The target was a STAS domain-containing protein from an unclassified Rhizobium.

Target sequence: MSGKAMKKLSLEKILDLNEASALHGKLMSMRGSDLAIDGSAVERCGALCIQVLMSASKTWEQEKLSFKFSNISDALVKTMQLIGVNHEMMLAKESKQ

Starting minibinder: MPFEFRERFLSKNIREVYLRHEGLSTLIRIDKKKDSVDITFIAESNGRRVVMPVRVPAKEYSTEAVDKYIIEFMRILREKGISLN

This is the structural model for those sequences.
Amino acid sequence: MSGKAMKKLSLEKILDLNEASALHGKLMSMRGSDLAIDGSAVERCGALCIQVLMSASKTWEQEKLSFKFSNISDALVKTMQLIGVNHEMMLAKESKQ
Amino acid sequence: MPFEFRERFLSKNIREVYLRHEGLSTLIRIDKKKDSVDITFIAESNGRRVVMPVRVPAKEYSTEAVDKYIIEFMRILREKGISLN
């Protein structure tokens, strides 16, 4: 560990109404660190879970920390589009490593 | 300010989900009855309160149906000038 707090969260395959509480709790436990979200495994995502992710994104921004998706599945993109969220604004910029 | 999320089951048939972020609070109450499910959305912001009651046949109830009504409720809030994010 480099002594800098950077965390990663891999999202579950199903993010519907029933998973929103657990997702919220996990995000709140990770506050205080830059966060990379791996959404590549998500096969179904509901609007409530996207609302949780959007609110978390805003919380991180207000605390001047990074909240970015390292990957976003098609299922996530679909739900983001339905609620008017621009998924491109939430993606980590591709870096030339 | 961190966002709040709470969920509780008032009975086997009544579930409440509460969200609060940046002065906007939303309550979603799901009340499963014999032949229908009542889904009530209540948002409060800056002294304004918006209520969207929905009733669906029990055979049509699903978490996906709730998600679709959440999207509709967000559109109503935007029409009334209440921003979610």
């Amino acid at each position: 560990m480099s002594g800098k707090a950077m965390k990663k969260l891999s999202l579950e395959k199903i993010l519907d109404l029933n998973e929103a509480s657990a997702l919220h709790g996990k995000l709140m436990s990770m506050r205080g660190s830059d966060l990379a979200i791996d959404g590549s495994a998500v096969e179904r995502c509901g609007a409530l879970c996207i609302q949780v992710l959007m609110s978390a994104s805003k919380t991180w921004e207000q605390e001047k920390l990074s909240f970015k998706f390292s990957n976003i599945s098609d299922a996530l993109v679909k739900t983001m589009q339905l609620i008017g969220v621009n998924h491109e604004m939430m993606l980590a910029k591709e870096s030339k490593q | 300010m961190p966002f709040e999320f709470r969920e509780r089951f008032l009975s086997k048939n009544i579930r409440e989900v509460y969200l609060r972020h940046e002065g906007l609070s939303t309550l979603i109450r799901i009340d499963k009855k014999k032949d229908s499910v009542d889904i009530t959305f209540i948002a409060e912001s800056n002294g304004r309160r918006v209520v969207m009651p929905v009733r669906v046949p029990a055979k049509e109830y699903s978490t996906e149906a709730v998600d679709k009504y959440i999207i509709e409720f967000m559109r109503i809030l935007r029409e009334k000038g209440i921003s979610l994010n």

All structures and effects described here were predicted by a model, not measured, and real binding may differ.

## Mutant 1: Glu4Asp and Thr63Gly

The binder's Glu4, on strand 1, grazed target His24, while its helix residue Thr63 rested against target Asp16 and Leu17. Shortening both was expected to reduce affinity, so the starting design remained the incumbent. Asp4 made no lasting contact, and Gly63 only brushed target Asp16, Asn18 and Arg44. Lost packing or a looser helix could have been responsible, though neither edit was tested alone.

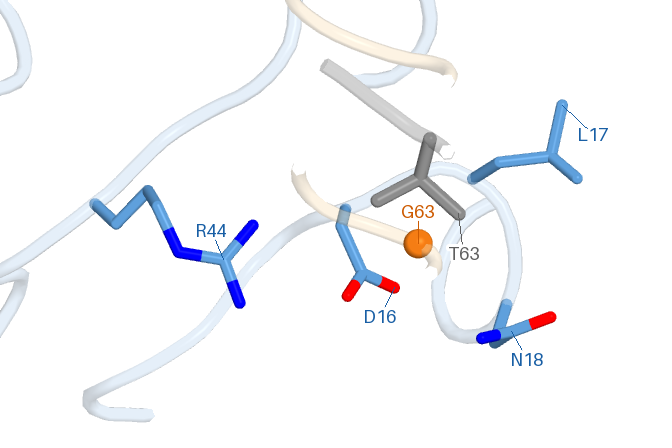
Thr63Gly, with the old side chain gray, the new residue orange, and target Asp16, Leu17, Asn18 and Arg44 blue. The close-ups each come from a single predicted structure, whose polar contacts are dashed; only those that persist from model to model count as bonds in the text.

## Mutant 2: Glu22Tyr

From a binder loop, Glu22 formed a salt bridge with target Lys58 and a hydrogen bond with target Gln62. Tyrosine was expected to leave affinity about the same and was not kept. It lay against both residues and preserved the hydrogen bond, perhaps making up for the lost charge pair.

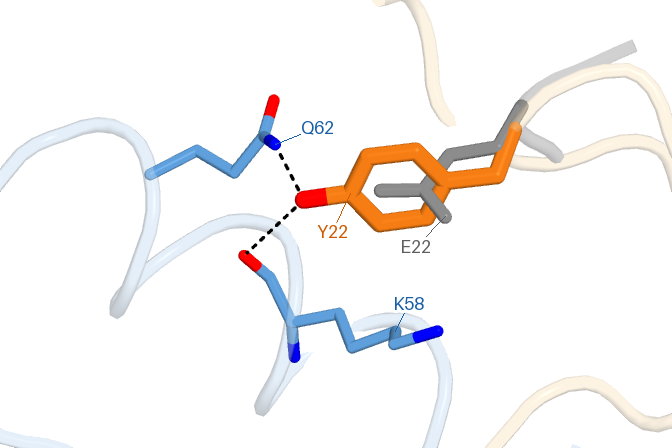
Glu22Tyr beside target Lys58 and Gln62.

## Mutant 3: Phe3Ile and Glu22Gly

The binder's loop residue Phe3 nestled among target His24, Met28, Val52, Ser55 and Ala56, while Glu22 engaged target Lys58 and Gln62. Replacing both was expected to reduce affinity, and the incumbent stayed. Ile3 lost Ala56 and Gly22 held no steady contact, although the backbone of binder Asn85 gained a hydrogen bond to Lys58. Either loss could have mattered.

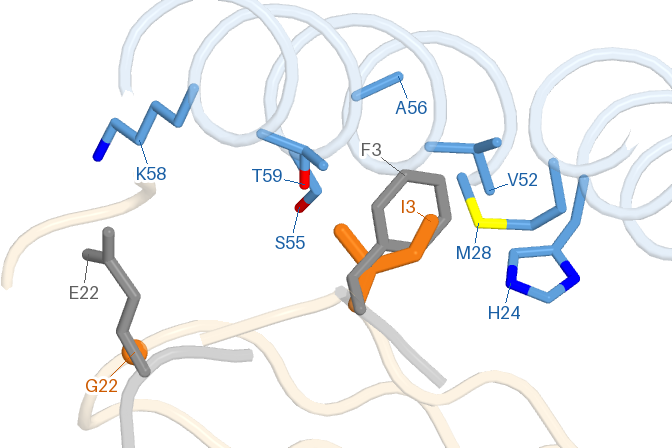
Phe3Ile and Glu22Gly with target His24, Met28, Val52, Ser55, Ala56, Lys58 and Thr59.

## Mutant 4: Val17Trp

On binder strand 2, Val17 scarcely reached target Leu17 and Leu48. Tryptophan was expected to enhance affinity, and this mutant became the incumbent. The large indole settled against both leucines, probably covering hydrophobic surface that valine had left open. Elsewhere, binder Met1 gained a backbone hydrogen bond to target Gln62 and binder Glu7 met target Ser21, while binder Arg15 left target Leu17.

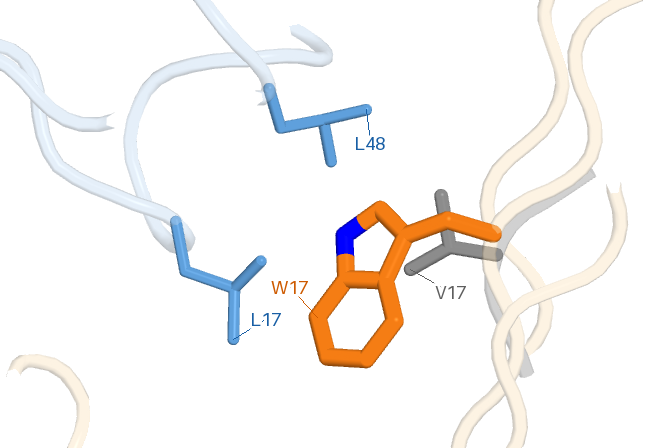
Val17Trp beside target Leu17 and Leu48.

## Mutant 5: Phe3Ile

This time binder Phe3 was edited alone, in its niche among target His24, Met28, Val52, Ser55 and Ala56. The expected result was reduced affinity, so phenylalanine stayed. Isoleucine lost Val52 and Ala56, suggesting that a shorter, branched side chain could not span the patch as the ring did.

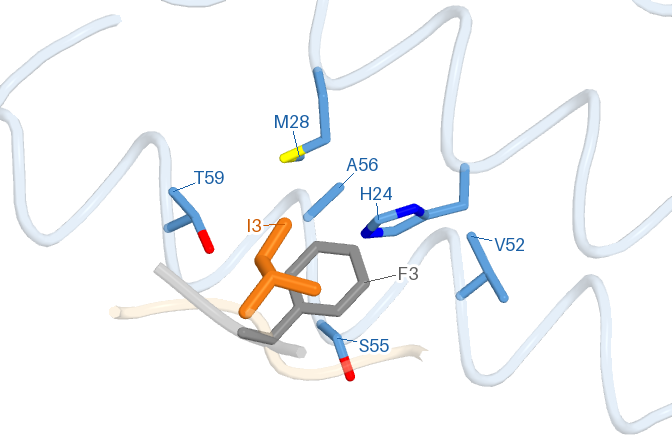
Phe3Ile with target His24, Met28, Val52, Ser55, Ala56 and Thr59.

## Mutant 6: Met74Phe

Met74, on the binder helix, lay against target Ala47, Gln51 and Ile83. With phenylalanine, expected affinity hardly moved, and the incumbent stood. The ring touched the same residues, apparently an even hydrophobic exchange, while hydrogen bonds from binder Met1 and Arg78 disappeared.

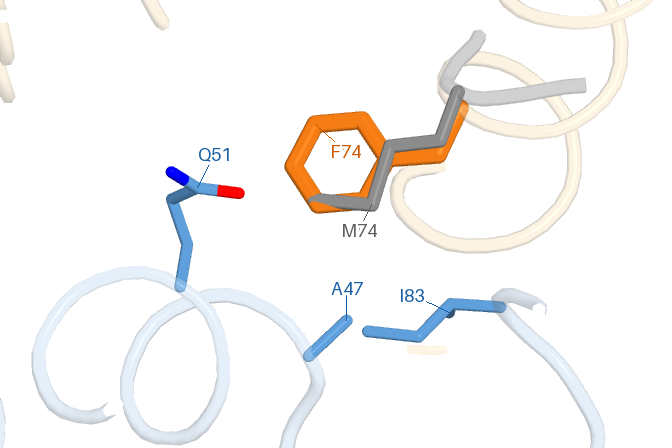
Met74Phe beside target Ala47, Gln51 and Ile83.

## Mutant 7: Thr63Val and Ile71Leu

Along the binder helix, Thr63 touched target Leu17, and Ile71 touched target Leu82 and Ile83. The edits were expected to make little difference to affinity and were dropped. Val63 shifted to target Asp16, while Leu71 traded Ile83 for target Ala47. These similarly sized side chains seemed to redistribute packing without extending it.

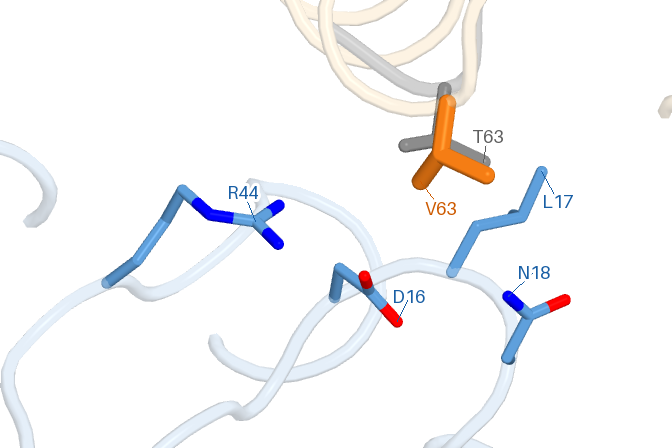
Thr63Val with target Asp16, Leu17, Asn18 and Arg44.

## Mutant 8: Asn85Thr

The binder's C-terminal Asn85 skimmed target Met54, Ile83, Gly84 and Val85. No clear affinity change was expected from threonine, which was not adopted. It brushed only Met54, consistent with a loosely engaged terminus.

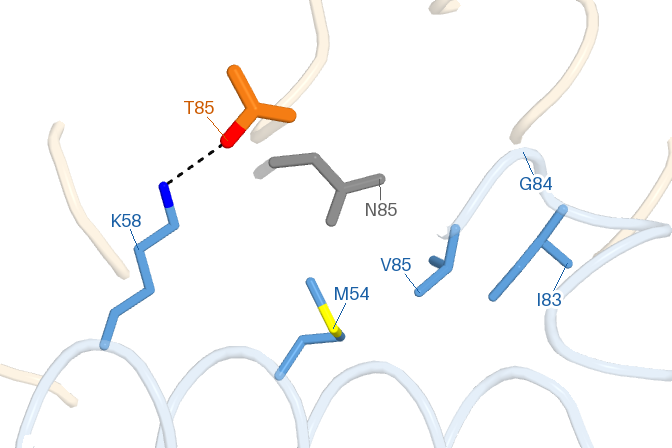
Asn85Thr near target Met54, Lys58, Ile83, Gly84 and Val85.

## Mutant 9: Leu19Val and Glu22Asp

In the incumbent, Leu19 on strand 2 leaned on target Gln51, and Glu22 hydrogen-bonded to target Gln62. The shorter pair was expected to reduce affinity and was discarded. Val19 touched target Leu48 and Gln51, and Asp22 exchanged Gln62 for a salt bridge to target Lys58. Despite other new contacts, binder Phe5 lost Leu48 and binder His21 lost its hydrogen bond to target Ser55, so the sheet may have sat less favorably.

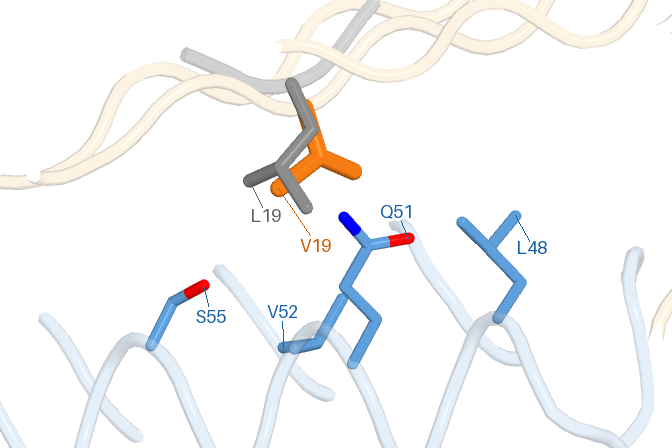
Leu19Val with target Leu48, Gln51, Val52 and Ser55.

## Mutant 10: Arg75Lys

Arg75, on the binder helix, made glancing contact with target Leu82. Lysine left expected affinity essentially unchanged and was not retained. It had no steady partner, suggesting a peripheral position, and binder Arg78 let go of target Ile83 at no evident cost.

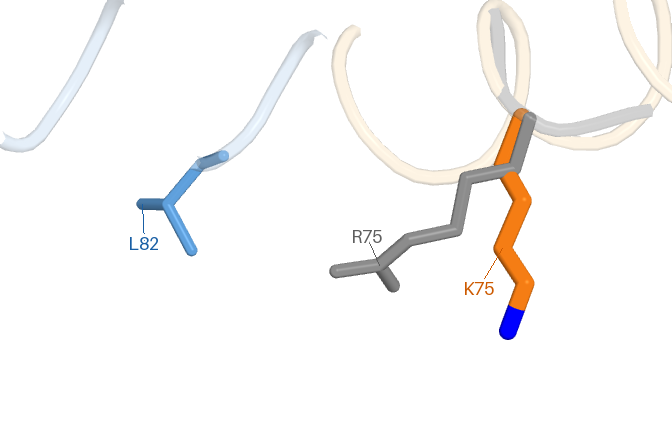
Arg75Lys near target Leu82.

## Mutant 11: Thr63Ile and Met74Phe

Binder Thr63 contacted target Leu17, and binder Met74 contacted target Ala47, Gln51 and Ile83. Together the edits were expected to enhance affinity, and both joined Trp17 in the incumbent. Ile63 spread across target Asp16, Leu17 and Asn18, while Phe74 kept methionine's partners. Binder Leu19 also reached target Val52, and binder Thr26 hydrogen-bonded to Gln51.

Because Met74Phe alone had been neutral, the gain probably came from Ile63, by itself or in concert with the ring. Isoleucine may have supplied reach that the earlier valine lacked.

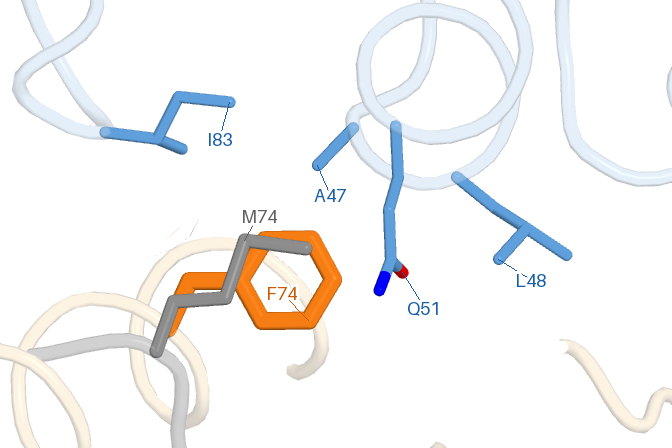
Met74Phe with target Ala47, Leu48, Gln51 and Ile83.

## Mutant 12: His21Gln and Arg75Val

His21, on binder strand 2, sat against target Ser55 and Lys58, and binder Arg75 grazed target Leu82. Affinity was expected to hold roughly steady, and neither edit was kept. Gln21 added hydrogen bonds to the side chain and backbone of Ser55, while Val75 still only grazed Leu82. The new bonds may merely have replaced bonds to water.

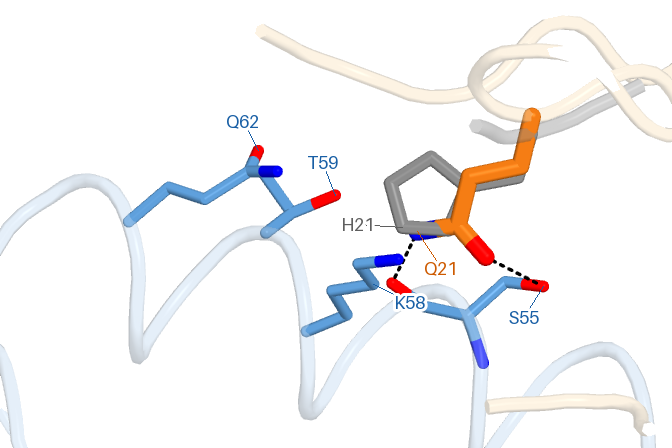
His21Gln with target Ser55, Lys58, Thr59 and Gln62.

## Mutant 13: Arg78Val

From the binder helix, Arg78 hydrogen-bonded to the backbone of target Ile83 and touched target Gly84. Valine was expected to give comparable affinity, so arginine remained. Val78 hardly reached Ile83, but new contacts from binder Leu84 and Asn85, and a salt bridge from binder Asp67 to target Arg44, may have compensated.

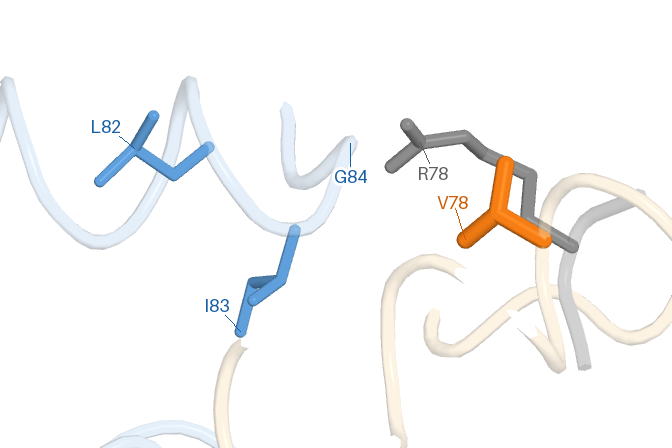
Arg78Val near target Leu82, Ile83 and Gly84.

## Mutant 14: Ile30Leu

Ile30, on binder strand 3, lay just within reach of target Leu17. The edit had no appreciable effect on expected affinity and was set aside. Leu30 made no stable contact, and there had probably been little to lose.

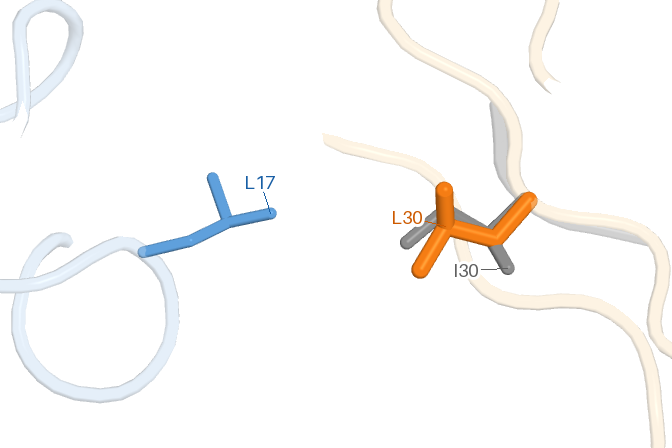
Ile30Leu near target Leu17.

## Mutant 15: Ile28Phe and Ile71Glu

Ile28, on binder strand 3, met target Leu48, while binder Ile71 covered target Leu82 and Ile83. A reduction in affinity was expected, and both isoleucines stayed. Phe28 still met Leu48, but Glu71 lost Leu82, and binder Trp17 and Thr26 lost hydrogen bonds to the target. A charge on a hydrophobic patch or crowding by the ring could each have contributed.

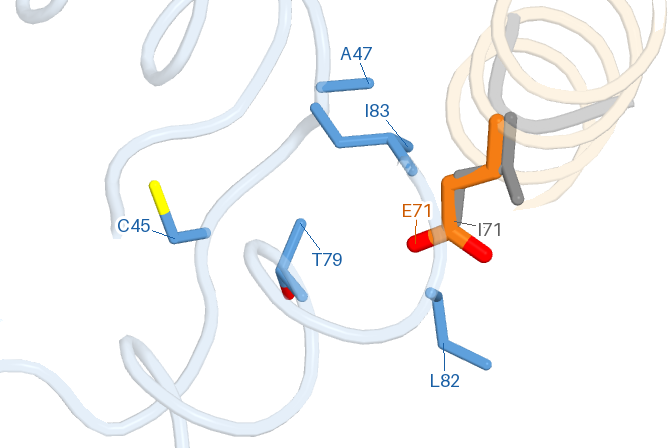
Ile71Glu with target Cys45, Ala47, Thr79, Leu82 and Ile83.

## Mutant 16: Pro2Glu and Phe74Gln

The binder's loop residue Pro2 rested on target Arg31, and its Phe74 on target Ala47, Gln51 and Ile83. These polar replacements were expected to reduce affinity and were rejected. Glu2 only brushed Arg31, forming no salt bridge. Gln74 hydrogen-bonded to Gln51 but gave up the ring's packing, and the contacts recently gained by binder Leu19 and Thr26 vanished. Lost hydrophobic cover was a plausible cause, though the edits were not separated.

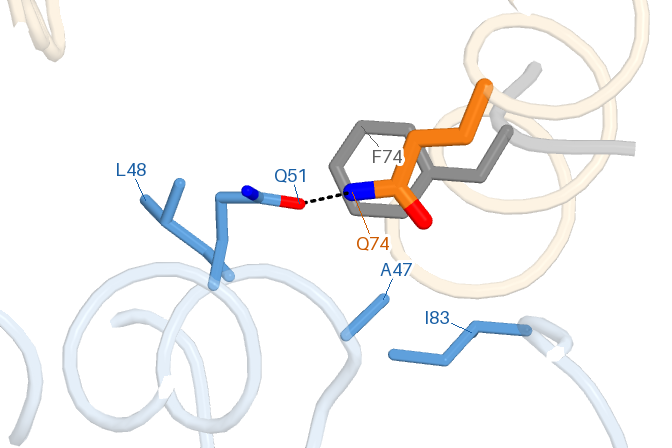
Phe74Gln with target Ala47, Leu48, Gln51 and Ile83.

## Mutant 17: Ile70Asn

Ile70, on the binder helix, touched target Leu17 and Ala47. Asparagine was expected to enhance affinity and entered the incumbent. It kept only Ala47, while binder Leu84 gained contact with target Val85. These contacts did not readily explain the improvement.

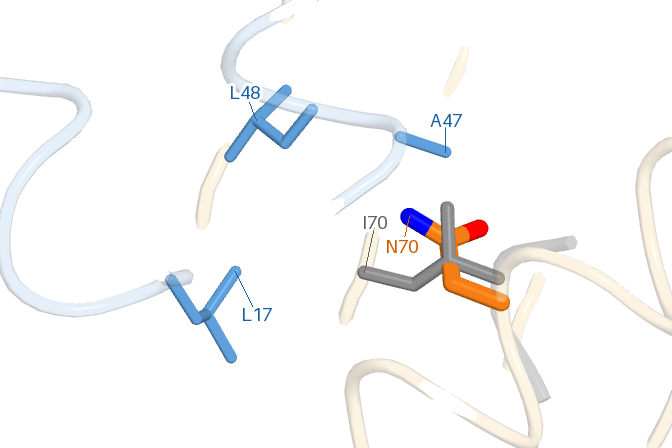
Ile70Asn beside target Leu17, Ala47 and Leu48.

## The resulting design

The best design carried Val17Trp, Thr63Ile, Ile70Asn and Met74Phe. Together they were expected to enhance affinity greatly over the start, and the interface was predicted with confidence.

Final sequence: MPFEFRERFLSKNIREWYLRHEGLSTLIRIDKKKDSVDITFIAESNGRRVVMPVRVPAKEYSIEAVDKYNIEFFRILREKGISLN

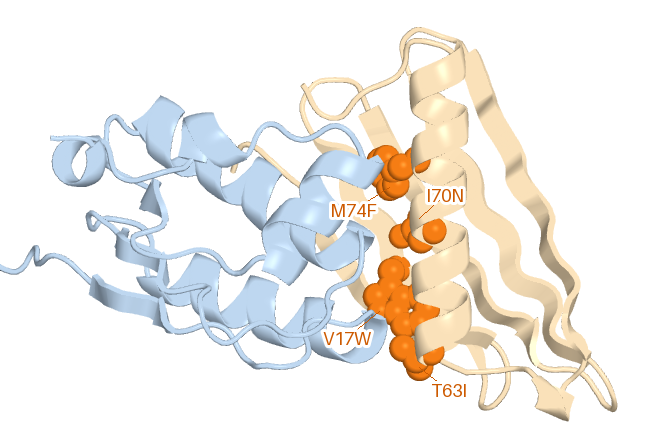
The final complex, with the target pale blue, the binder pale orange and side chains that differ from the start as orange spheres.

## What the target wanted

The predictions favored large hydrophobic side chains against the target's helices. Binder Phe3 and Phe5 covered the surface around target His24, and binder Trp17 covered target Leu17 and Leu48, supported by binder Leu19 and Ile28. On the binder helix, they favored isoleucine at 63 against target Asp16 to Asn18, isoleucine or leucine at 71 near target Leu82, and phenylalanine or methionine at 74 near target Ile83. Position 70 was the exception, preferring asparagine to isoleucine.

Polar binder residues at 21 and 22 engaged target Ser55, Lys58 and Gln62, with glutamine and tyrosine tolerated respectively, while the edits tried at binder positions 30, 75, 78 and 85 mattered little. The clearest thing to avoid was trading the Phe3 ring for isoleucine. On the weaker evidence of paired edits, the predictions also disfavored glycine at 22 or 63, shortening 19 and 22 together, and charged or polar side chains at 71 and 74.